# Designing a minibinder for Teichoic acid biosynthesis protein A

The target is Teichoic acid biosynthesis protein A from Alteromonadales.

Target sequence: MKTYLDQKIKCGSQFDKTFSEAVKSNRCVAISFLNPFSYSVLMKAKFEQIANDIDFYFSDGALLCKLHSIRYKYIERASFDFSSIAENVLVFAEKNNLPIALIGAKGPEINVANQRLKEIYPELNIMFYRNGYVDDRQKLLEDLDAVKPKLIILGMGTPYQEDMASFLKRNLEFPCVMITCGGFLTQTSIKADYYYPIIKKLGLRWLQRVVMHKHVRDRVLKDYPSFIYKYVTRRTEW

Starting binder sequence: DDFFDLDDENSEFRQFLKDFKGEDAFDFLYKLLGDDDDNPFVRFLKEKLKEYLENGISDIDLKILAFFIMYAAFRYADV

Backbone model:
Amino acid sequence: MKTYLDQKIKCGSQFDKTFSEAVKSNRCVAISFLNPFSYSVLMKAKFEQIANDIDFYFSDGALLCKLHSIRYKYIERASFDFSSIAENVLVFAEKNNLPIALIGAKGPEINVANQRLKEIYPELNIMFYRNGYVDDRQKLLEDLDAVKPKLIILGMGTPYQEDMASFLKRNLEFPCVMITCGGFLTQTSIKADYYYPIIKKLGLRWLQRVVMHKHVRDRVLKDYPSFIYKYVTRRTEW
Amino acid sequence: DDFFDLDDENSEFRQFLKDFKGEDAFDFLYKLLGDDDDNPFVRFLKEKLKEYLENGISDIDLKILAFFIMYAAFRYADV
Repeated sequence: MKTYLDQKIKCGSQFDKTFSEAVKSNRCVAISFLNPFSYSVLMKAKFEQIANDIDFYFSDGALLCKLHSIRYKYIERASFDFSSIAENVLVFAEKNNLPIALIGAKGPEINVANQRLKEIYPELNIMFYRNGYVDDRQKLLEDLDAVKPKLIILGMGTPYQEDMASFLKRNLEFPCVMITCGGFLTQTSIKADYYYPIIKKLGLRWLQRVVMHKHVRDRVLKDYPSFIYKYVTRRTEW
Repeated sequence: DDFFDLDDENSEFRQFLKDFKGEDAFDFLYKLLGDDDDNPFVRFLKEKLKEYLENGISDIDLKILAFFIMYAAFRYADV
């Protein structure tokens, strides 16, 4: 029997159709992206309700994508980044003049991300943006209600972005598509060349990340083996 | 707290060995290695896994299983 996450994971090739149908649907629709880390977090019992409020998941991680494809059915990856999904979403939003809200990153970072998105997409209708450290959710609901964005991009990291998507889905009084984006807003605030093209083409991006960042090294050597174990043996406690 | 601490009776690797059962788990690990048969290391691991499936899972070499898990973690690490 599929887990409450696996039953909602869609193939990456279905993203554009899923997104366009969600925008047209007159409902609040939440879409999130999973990797081994976020899957492991959201499988914890205390986050089950939050995870169930998300309507669709896509797999960003190659490992999760492969494990899911072996166990159930083939799926392709989908990542919220400029080279694919994020561009599709933002071009669609610009072309259709969708009111957008951005929630995520740190204070200085979200200001820069807003500016750079407007430079890349001059007609993009960003009506609201703020950092991801929300301490007054009622105030946020009021701010969003004043603008009524059709699209909200949440870049707060797991579980905070899924928790916020769950909260907004339960409390917004207008139709809205919510997409979690992980570190996309922070990455947008930093100059380009995060992944040098030749390194990406040769498949060495993971090695560069492991070498350059101690926290990434610790995660790969500790969290990924644990993820494989729990997934392969169908653990109920995560 | 280290997944691969072979001397720690409470390590997750030791728990994996206790929970590792049935052809489903072996078949899953076999498929995780993929179709990279040009890699002699992958061929070696597949042959060992097949041997364990045929002769029973209770006779698993700890080092070989640890190599499977480490190889998968590095091969599919997100970038």

Every structure and outcome here is a computed prediction, not a laboratory measurement.

## Binder helices 2 and 4

Does L32T leave predicted binding better or worse than in the starting design? L32, in helix 2, rests against target L67 and I70.

Result: Worse, by prediction. The mutant cannot be placed reliably on the target. Threonine is shorter and more polar than leucine, so it may cover this hydrophobic patch less well in the starting design.

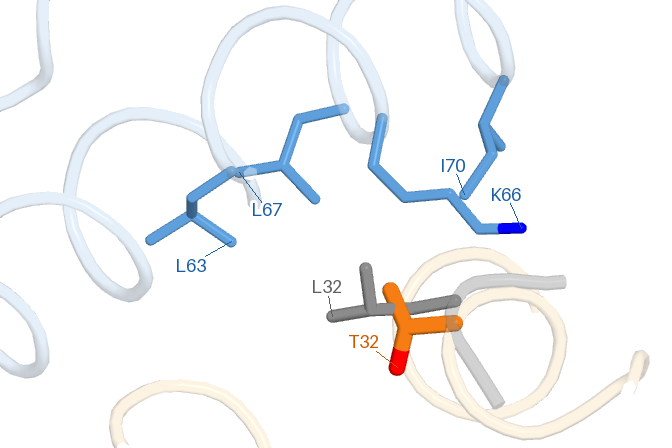
L32T beside target L63, K66, L67 and I70, with the old side chain in gray, the new one in orange and target residues in blue. Throughout, dashed lines are the polar contacts of just the one model drawn; the discussion ignores those that don't recur across predictions.

Is A73F+F74I expected to give the target a stronger partner? In helix 4, A73 touches target P225, while F74 lies against target W206, V220 and L221.

Result: No, a weaker one is predicted, with no dependable binding position. A ring at 73 may crowd the target, and isoleucine at 74 may cover less surface, but the two effects cannot be separated.

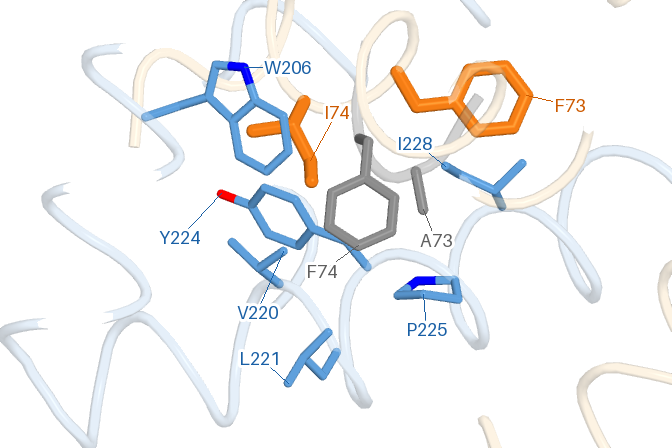
A73F+F74I near target W206, V220, L221 and P225.

Is A25M+L32H favourable or unfavourable for computed binding? In helix 2, A25 grazes target V232, and L32 meets target L67 and I70.

Result: Strongly unfavourable in the model. The mutant's placement is uncertain. Methionine may need more room than position 25 offers, or histidine's polar ring may suit the hydrophobic patch poorly.

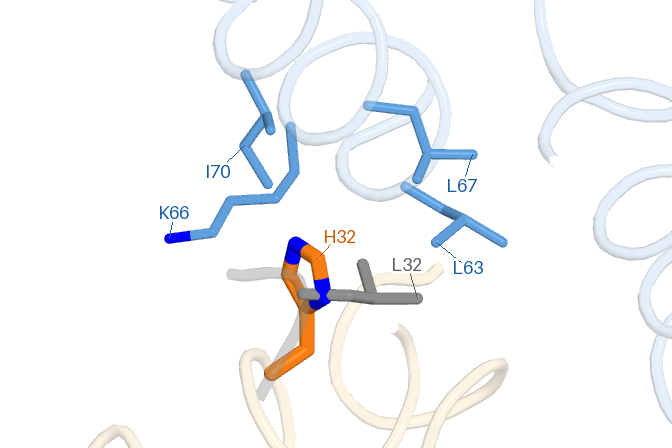
L32H near target L63, K66, L67 and I70.

## The surface around target I70

Would swapping the starting design for D1N+K31S improve our hit? D1, at the binder's N-terminus, only brushes target K222, and K31 in helix 2 leans on target I70.

Result: No, a predicted setback. No trustworthy complex emerges. The pair removes a negative charge near a target lysine and shortens a side chain beside I70, and either change could be responsible.

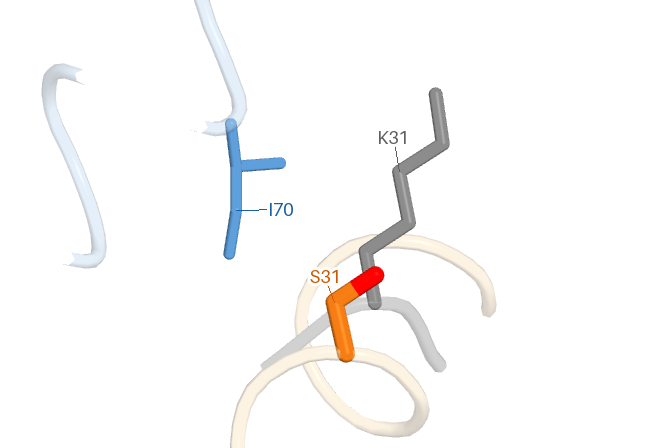
K31S next to target I70.

True or false: would F28Y+K31F cost the binder some of its modelled binding? F28, in helix 2, spans target L67, I70, R71, Y231 and V232, while K31 touches target I70.

Result: True, binding is predicted to fall. The model again settles on no clear arrangement. An added hydroxyl and a new ring one turn away may overcrowd this face of the helix.

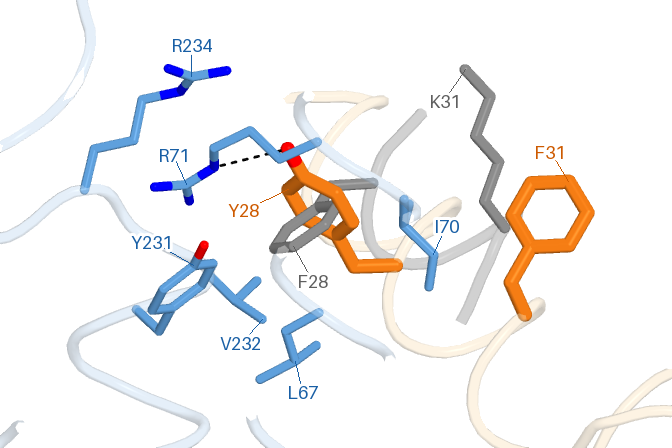
F28Y+K31F near target L67, I70, R71, Y231 and V232.

Is predicted binding lost with F28V? This time the ring that reaches target L67, I70, R71, Y231 and V232 is the only thing replaced.

Result: No, a large gain is predicted, and this mutant becomes the best design so far. V28 touches a smaller patch, target I70 and R71. Binder D24 gains a salt bridge to target R71 and binder L32 reaches target L63, although binder V79 leaves target W206. A compact side chain probably lets helix 2 sit better, so the ring's broad contact need not have meant a good fit.

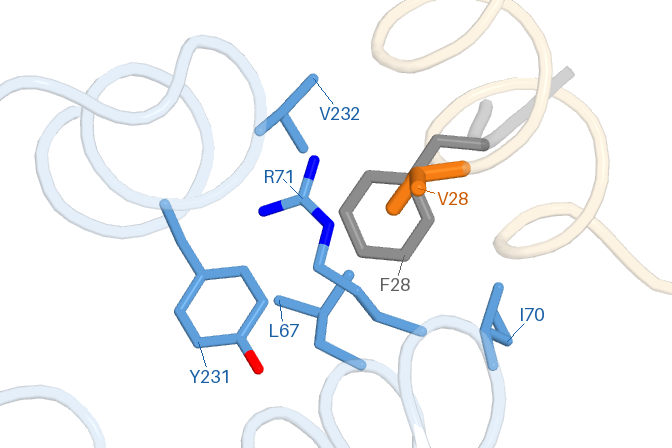
F28V among target L67, I70, R71, Y231 and V232.

Is V28A+L29N predicted to bind better or worse than the best design so far? V28 sits against target I70 and R71, and its neighbour L29 lightly contacts target I228 and V232.

Result: Far worse, the model predicts, and the binder's position becomes uncertain. Both mutations strip hydrophobic surface from helix 2. Alanine may be too small, or asparagine may disturb the binder's own packing.

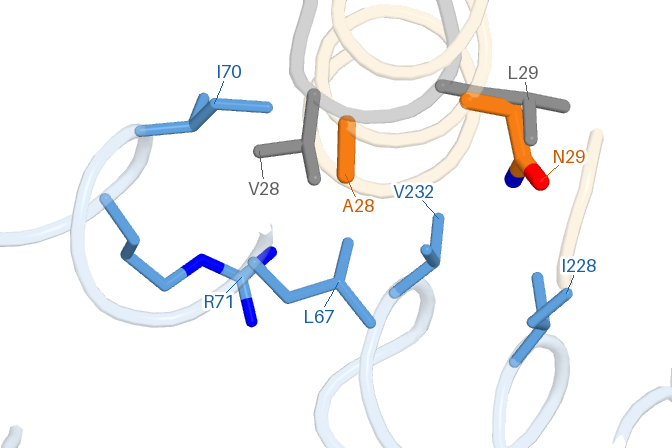
V28A+L29N, laid onto the earlier design's pose, near target L67, I70, R71, I228 and V232.

## Helix 4 and its surroundings

Is F68I+I69V expected to give the target a stronger partner? Both positions are in helix 4, where F68 has no lasting contact with the target and I69 rests on target P225.

Result: Yes, a stronger partner is predicted, and both mutations join F28V in the best design so far. V69 still meets P225, and I68 still makes no lasting target contact. The contacts do not explain the gain, though smaller side chains might let the helix settle more comfortably.

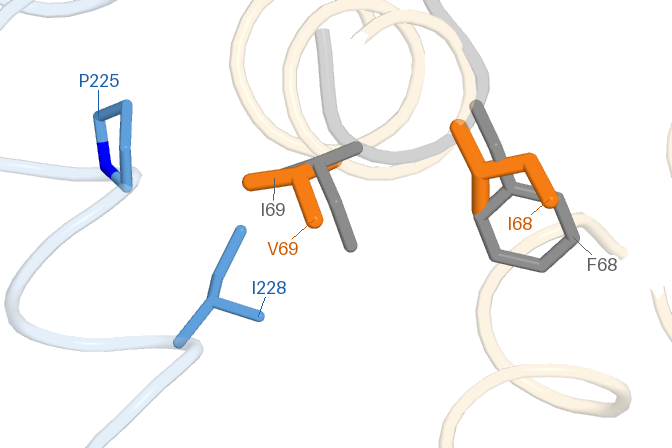
F68I+I69V with target P225 and I228.

Is A73E favourable or unfavourable? In the best design so far, the methyl group of A73 sits against target V220 and P225.

Result: Unfavourable, as computed. E73 keeps those contacts and adds target Y224, while binder V69 reaches target I228. However, binder L32 loses I228 and binder F74 loses V220. A longer, charged side chain in this largely nonpolar spot probably displaces its neighbours.

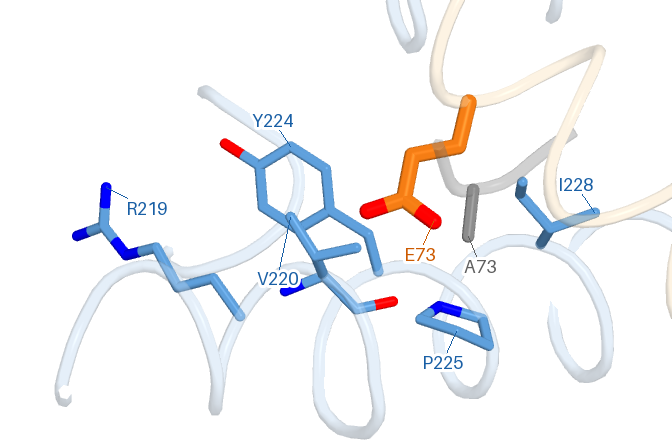
A73E near target R219, V220, Y224, P225 and I228.

Would switching to Y76R improve our hit? Y76, near the end of helix 4, lies along target A62, L63 and K66.

Result: No, it is predicted to be a lateral change and is not kept. R76 holds on to L63 and K66, loses A62, and brings its positive charge close to that of K66. Arginine's long stem may stand in for the ring well enough to offset any repulsion.

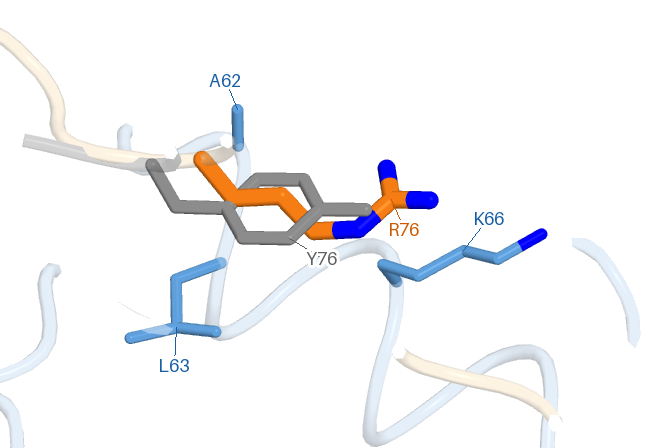
Y76R beside target A62, L63 and K66.

True or false: would F4R+F74W cost the binder some of its computed binding? F4, in the N-terminal loop, touches target P225, and F74 in helix 4 touches target V220.

Result: True, a large loss is predicted. Neither new residue keeps a stable hold on the target. Binder F3 also loses target S226 and Y229, and binder E12 loses its hydrogen bond to S226. New contacts from binder F20, V69 and M70 do not compensate. Arginine may loosen the N-terminal hydrophobic contact, or tryptophan may be too bulky at 74.

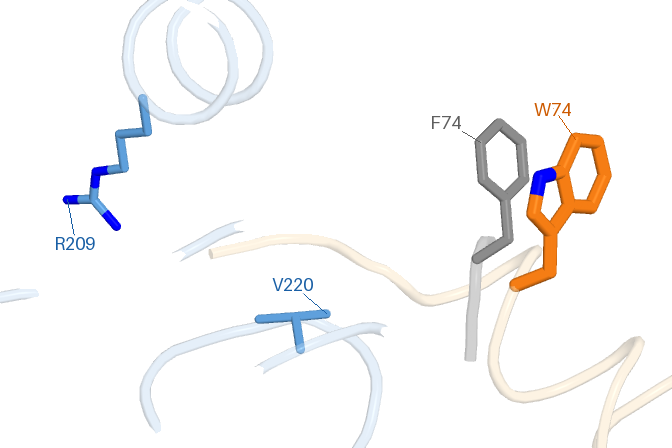
F74W near target R209 and V220.

Is modelled binding lost with K31R? The lysine, across the interface in helix 2, lies against target I70.

Result: No, predicted binding is preserved, and the best design so far stays as it is. R31 keeps the contact and adds a hydrogen bond to the backbone of I70, while binder M70 reaches target L221. The new bond may bring little because it merely replaces bonds to water.

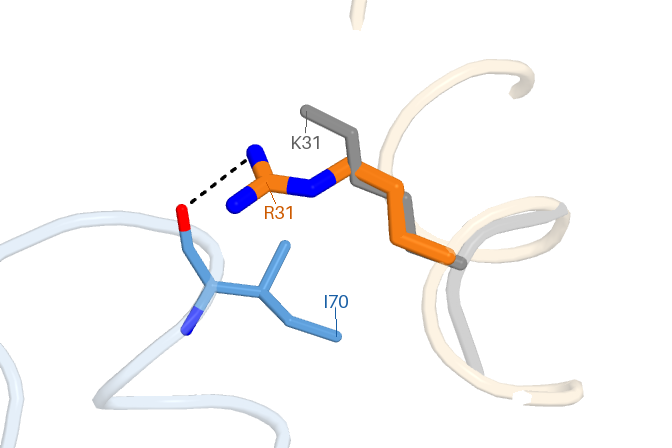
K31R next to target I70.

Does A73L leave predicted binding better or worse? The alanine touches target V220 and P225, and this replacement is larger but uncharged.

Result: Far worse in the prediction. L73 contacts target Y224, P225 and I228, and binder E12 adds contact with target S226. As with A73E, binder L32 loses I228 and binder F74 loses V220. Since charged and hydrophobic replacements disturb the same neighbours, size is the likely problem.

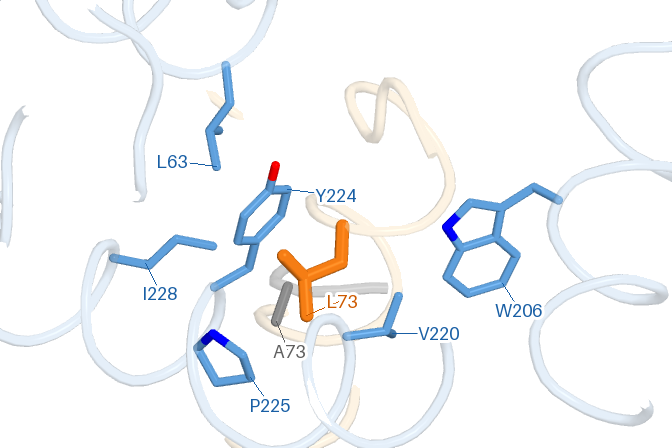
A73L among target V220, Y224, P225 and I228.

## Helix 1, the loops and the neighbouring helices

Is F16L+A73E expected to give the target a stronger partner? F16, in helix 1, lies against target Y229 and T233, and A73 against target V220 and P225.

Result: No, a much weaker one is predicted, and the binder shifts on the target. L16 touches Y229 and hydrogen-bonds to it through its own backbone, but loses T233. E73 again adds target Y224. Binder F3 trades target S226 and Y229 for L221, and binder F4 leaves P225 as binder F13 reaches it. The drop exceeds that for A73E alone, suggesting that the ring of F16 helps hold the binder in place.

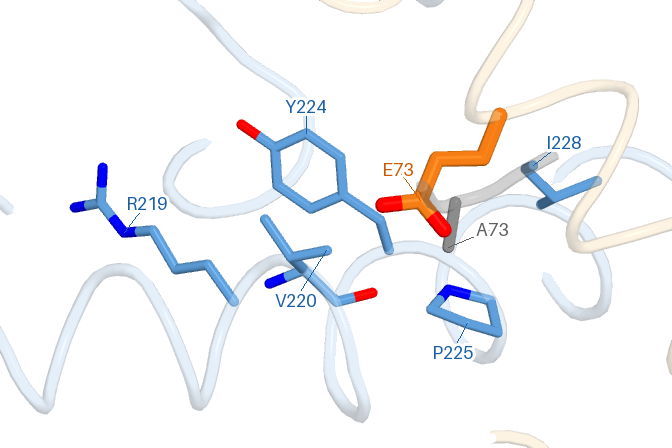
A73E near target R219, V220, Y224, P225 and I228.

Is F20L+V69A favourable or unfavourable? F20, in the loop after helix 1, covers target V232, and V69 in helix 4 meets target P225.

Result: Strongly unfavourable, as modelled. L20 only skims target T233, and A69 touches target Y229 instead of P225. Binder V28 and L29 take up V232, while binder Q15 loses Y229. Both replacements may be too small to maintain the original fit, though their shares of the loss are unknown.

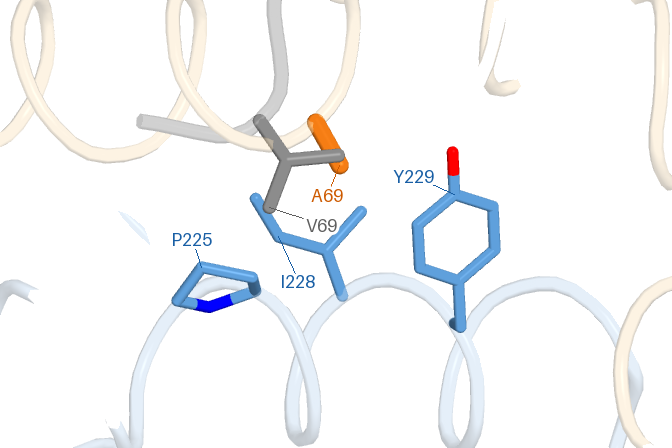
V69A near target P225, I228 and Y229.

Would swapping the best design so far for K31G+L32T improve our hit? In helix 2, K31 touches target I70, and L32 now reaches target L63, K66, L67, I70 and I228.

Result: Yes, an improvement is predicted, and both mutations are carried forward. G31 only grazes K66 and I70, as does T32, which also brushes L67. Binder V28 gains contact with target R71 and V232, and binder V69 with I228. Less bulk may let the helices seat better. L32T alone lowered predicted binding in the starting design, so its effect may depend on G31 or on the mutations adopted since.

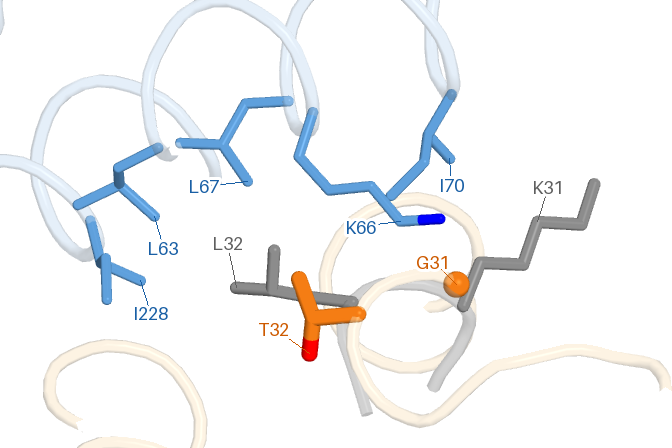
K31G+L32T beside target L63, K66, L67, I70 and I228.

True or false: would F20N+G31S cost the binder some of its modelled binding? Loop residue F20 rests on target V232, and G31 just skims target K66 and I70.

Result: True, predicted binding falls sharply. N20 has no persistent target contact, while S31 presses against I70. Binder D19 loses its packing with target Y229 and binder V28 loses target R71, although binder F74 gains target L221. Both mutants that replace F20 fare far worse, which suggests the ring matters, but neither tests it alone.

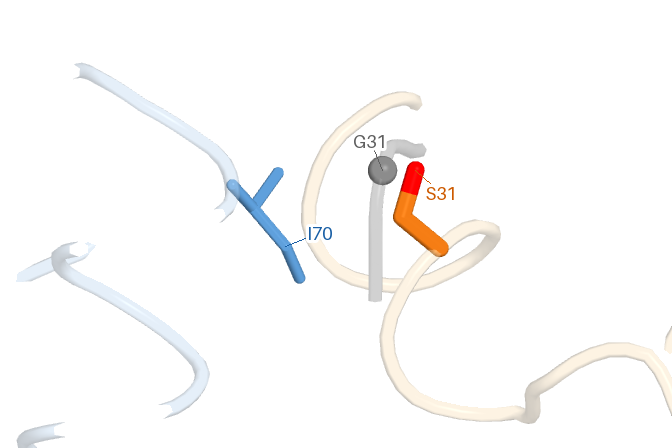
G31S next to target I70.

Is computed binding lost with Q15V+A77F? Q15, in helix 1, lies against target Y229, and A77, in the C-terminal loop, makes only glancing contact with target V220 and Y224.

Result: Yes, predicted binding declines, so the pair is not kept. F77 spreads across target V216, R219, V220 and Y224. V15 only brushes target Y229 and R235, while binder E12 gains contact with Y229. Valine is a poor helix former, and the new ring may cause crowding, so either could outweigh the added surface.

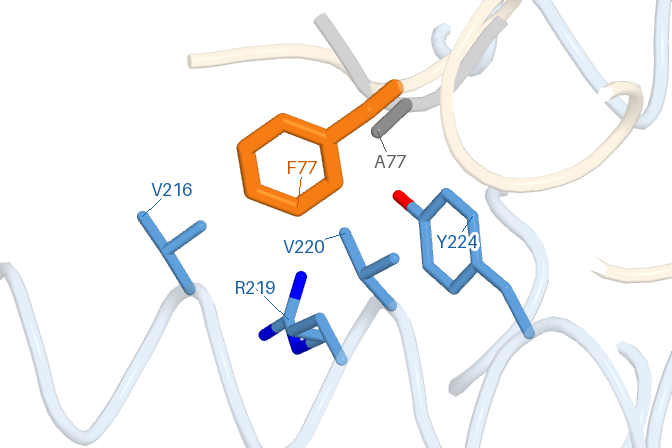
A77F among target V216, R219, V220 and Y224.

## What the target wants from a binder

The best design overall carries F28V+K31G+L32T+F68I+I69V. It is predicted to bind far better than the starting design, and its interface is modelled with confidence.

Final binder sequence: DDFFDLDDENSEFRQFLKDFKGEDAFDVLYGTLGDDDDNPFVRFLKEKLKEYLENGISDIDLKILAFIVMYAAFRYADV

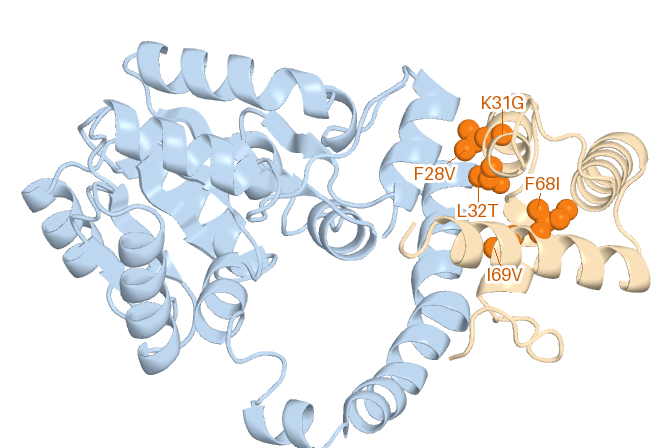
The whole final complex, with the target in pale blue, the binder in pale orange and side chains that differ from the start as orange spheres.

The predictions favour hydrophobic cover along the target surface from V220 to T233. Binder F3 and F4 meet target P225, F16 lies on target Y229 and T233, and F20 covers target V232. From helix 4, M70 meets target L221 and F74 meets target V220. Mutants that replace F4, F16, F20 or F74 all fare worse, though always alongside another mutation.

Polar contacts border this surface. Binder E12 hydrogen-bonds to target S226 and D19 to target Y229. Acidic binder residues also form salt bridges with the target: E12 with K230, D19 with R235, D24 with R71 and R234, and D78 with R219.

Where the helices approach the target closely, the predictions favour compact side chains. The clearest cases are valine at binder position 28, facing target L67, R71 and V232, and alanine at 73, facing target Y224 and P225. G31 with T32, and I68 with V69, are supported only as pairs. Position 76, beside target L63 and K66, accepts tyrosine or arginine.

The predictions argue against enlarging position 73 or placing a ring at 28. They also warn against shrinking everything, since the mutants with alanine at 28 or 69, each paired with another mutation, fare far worse. Extra contacts alone are a poor guide here, because a new side chain can reach more of the target while displacing its neighbours.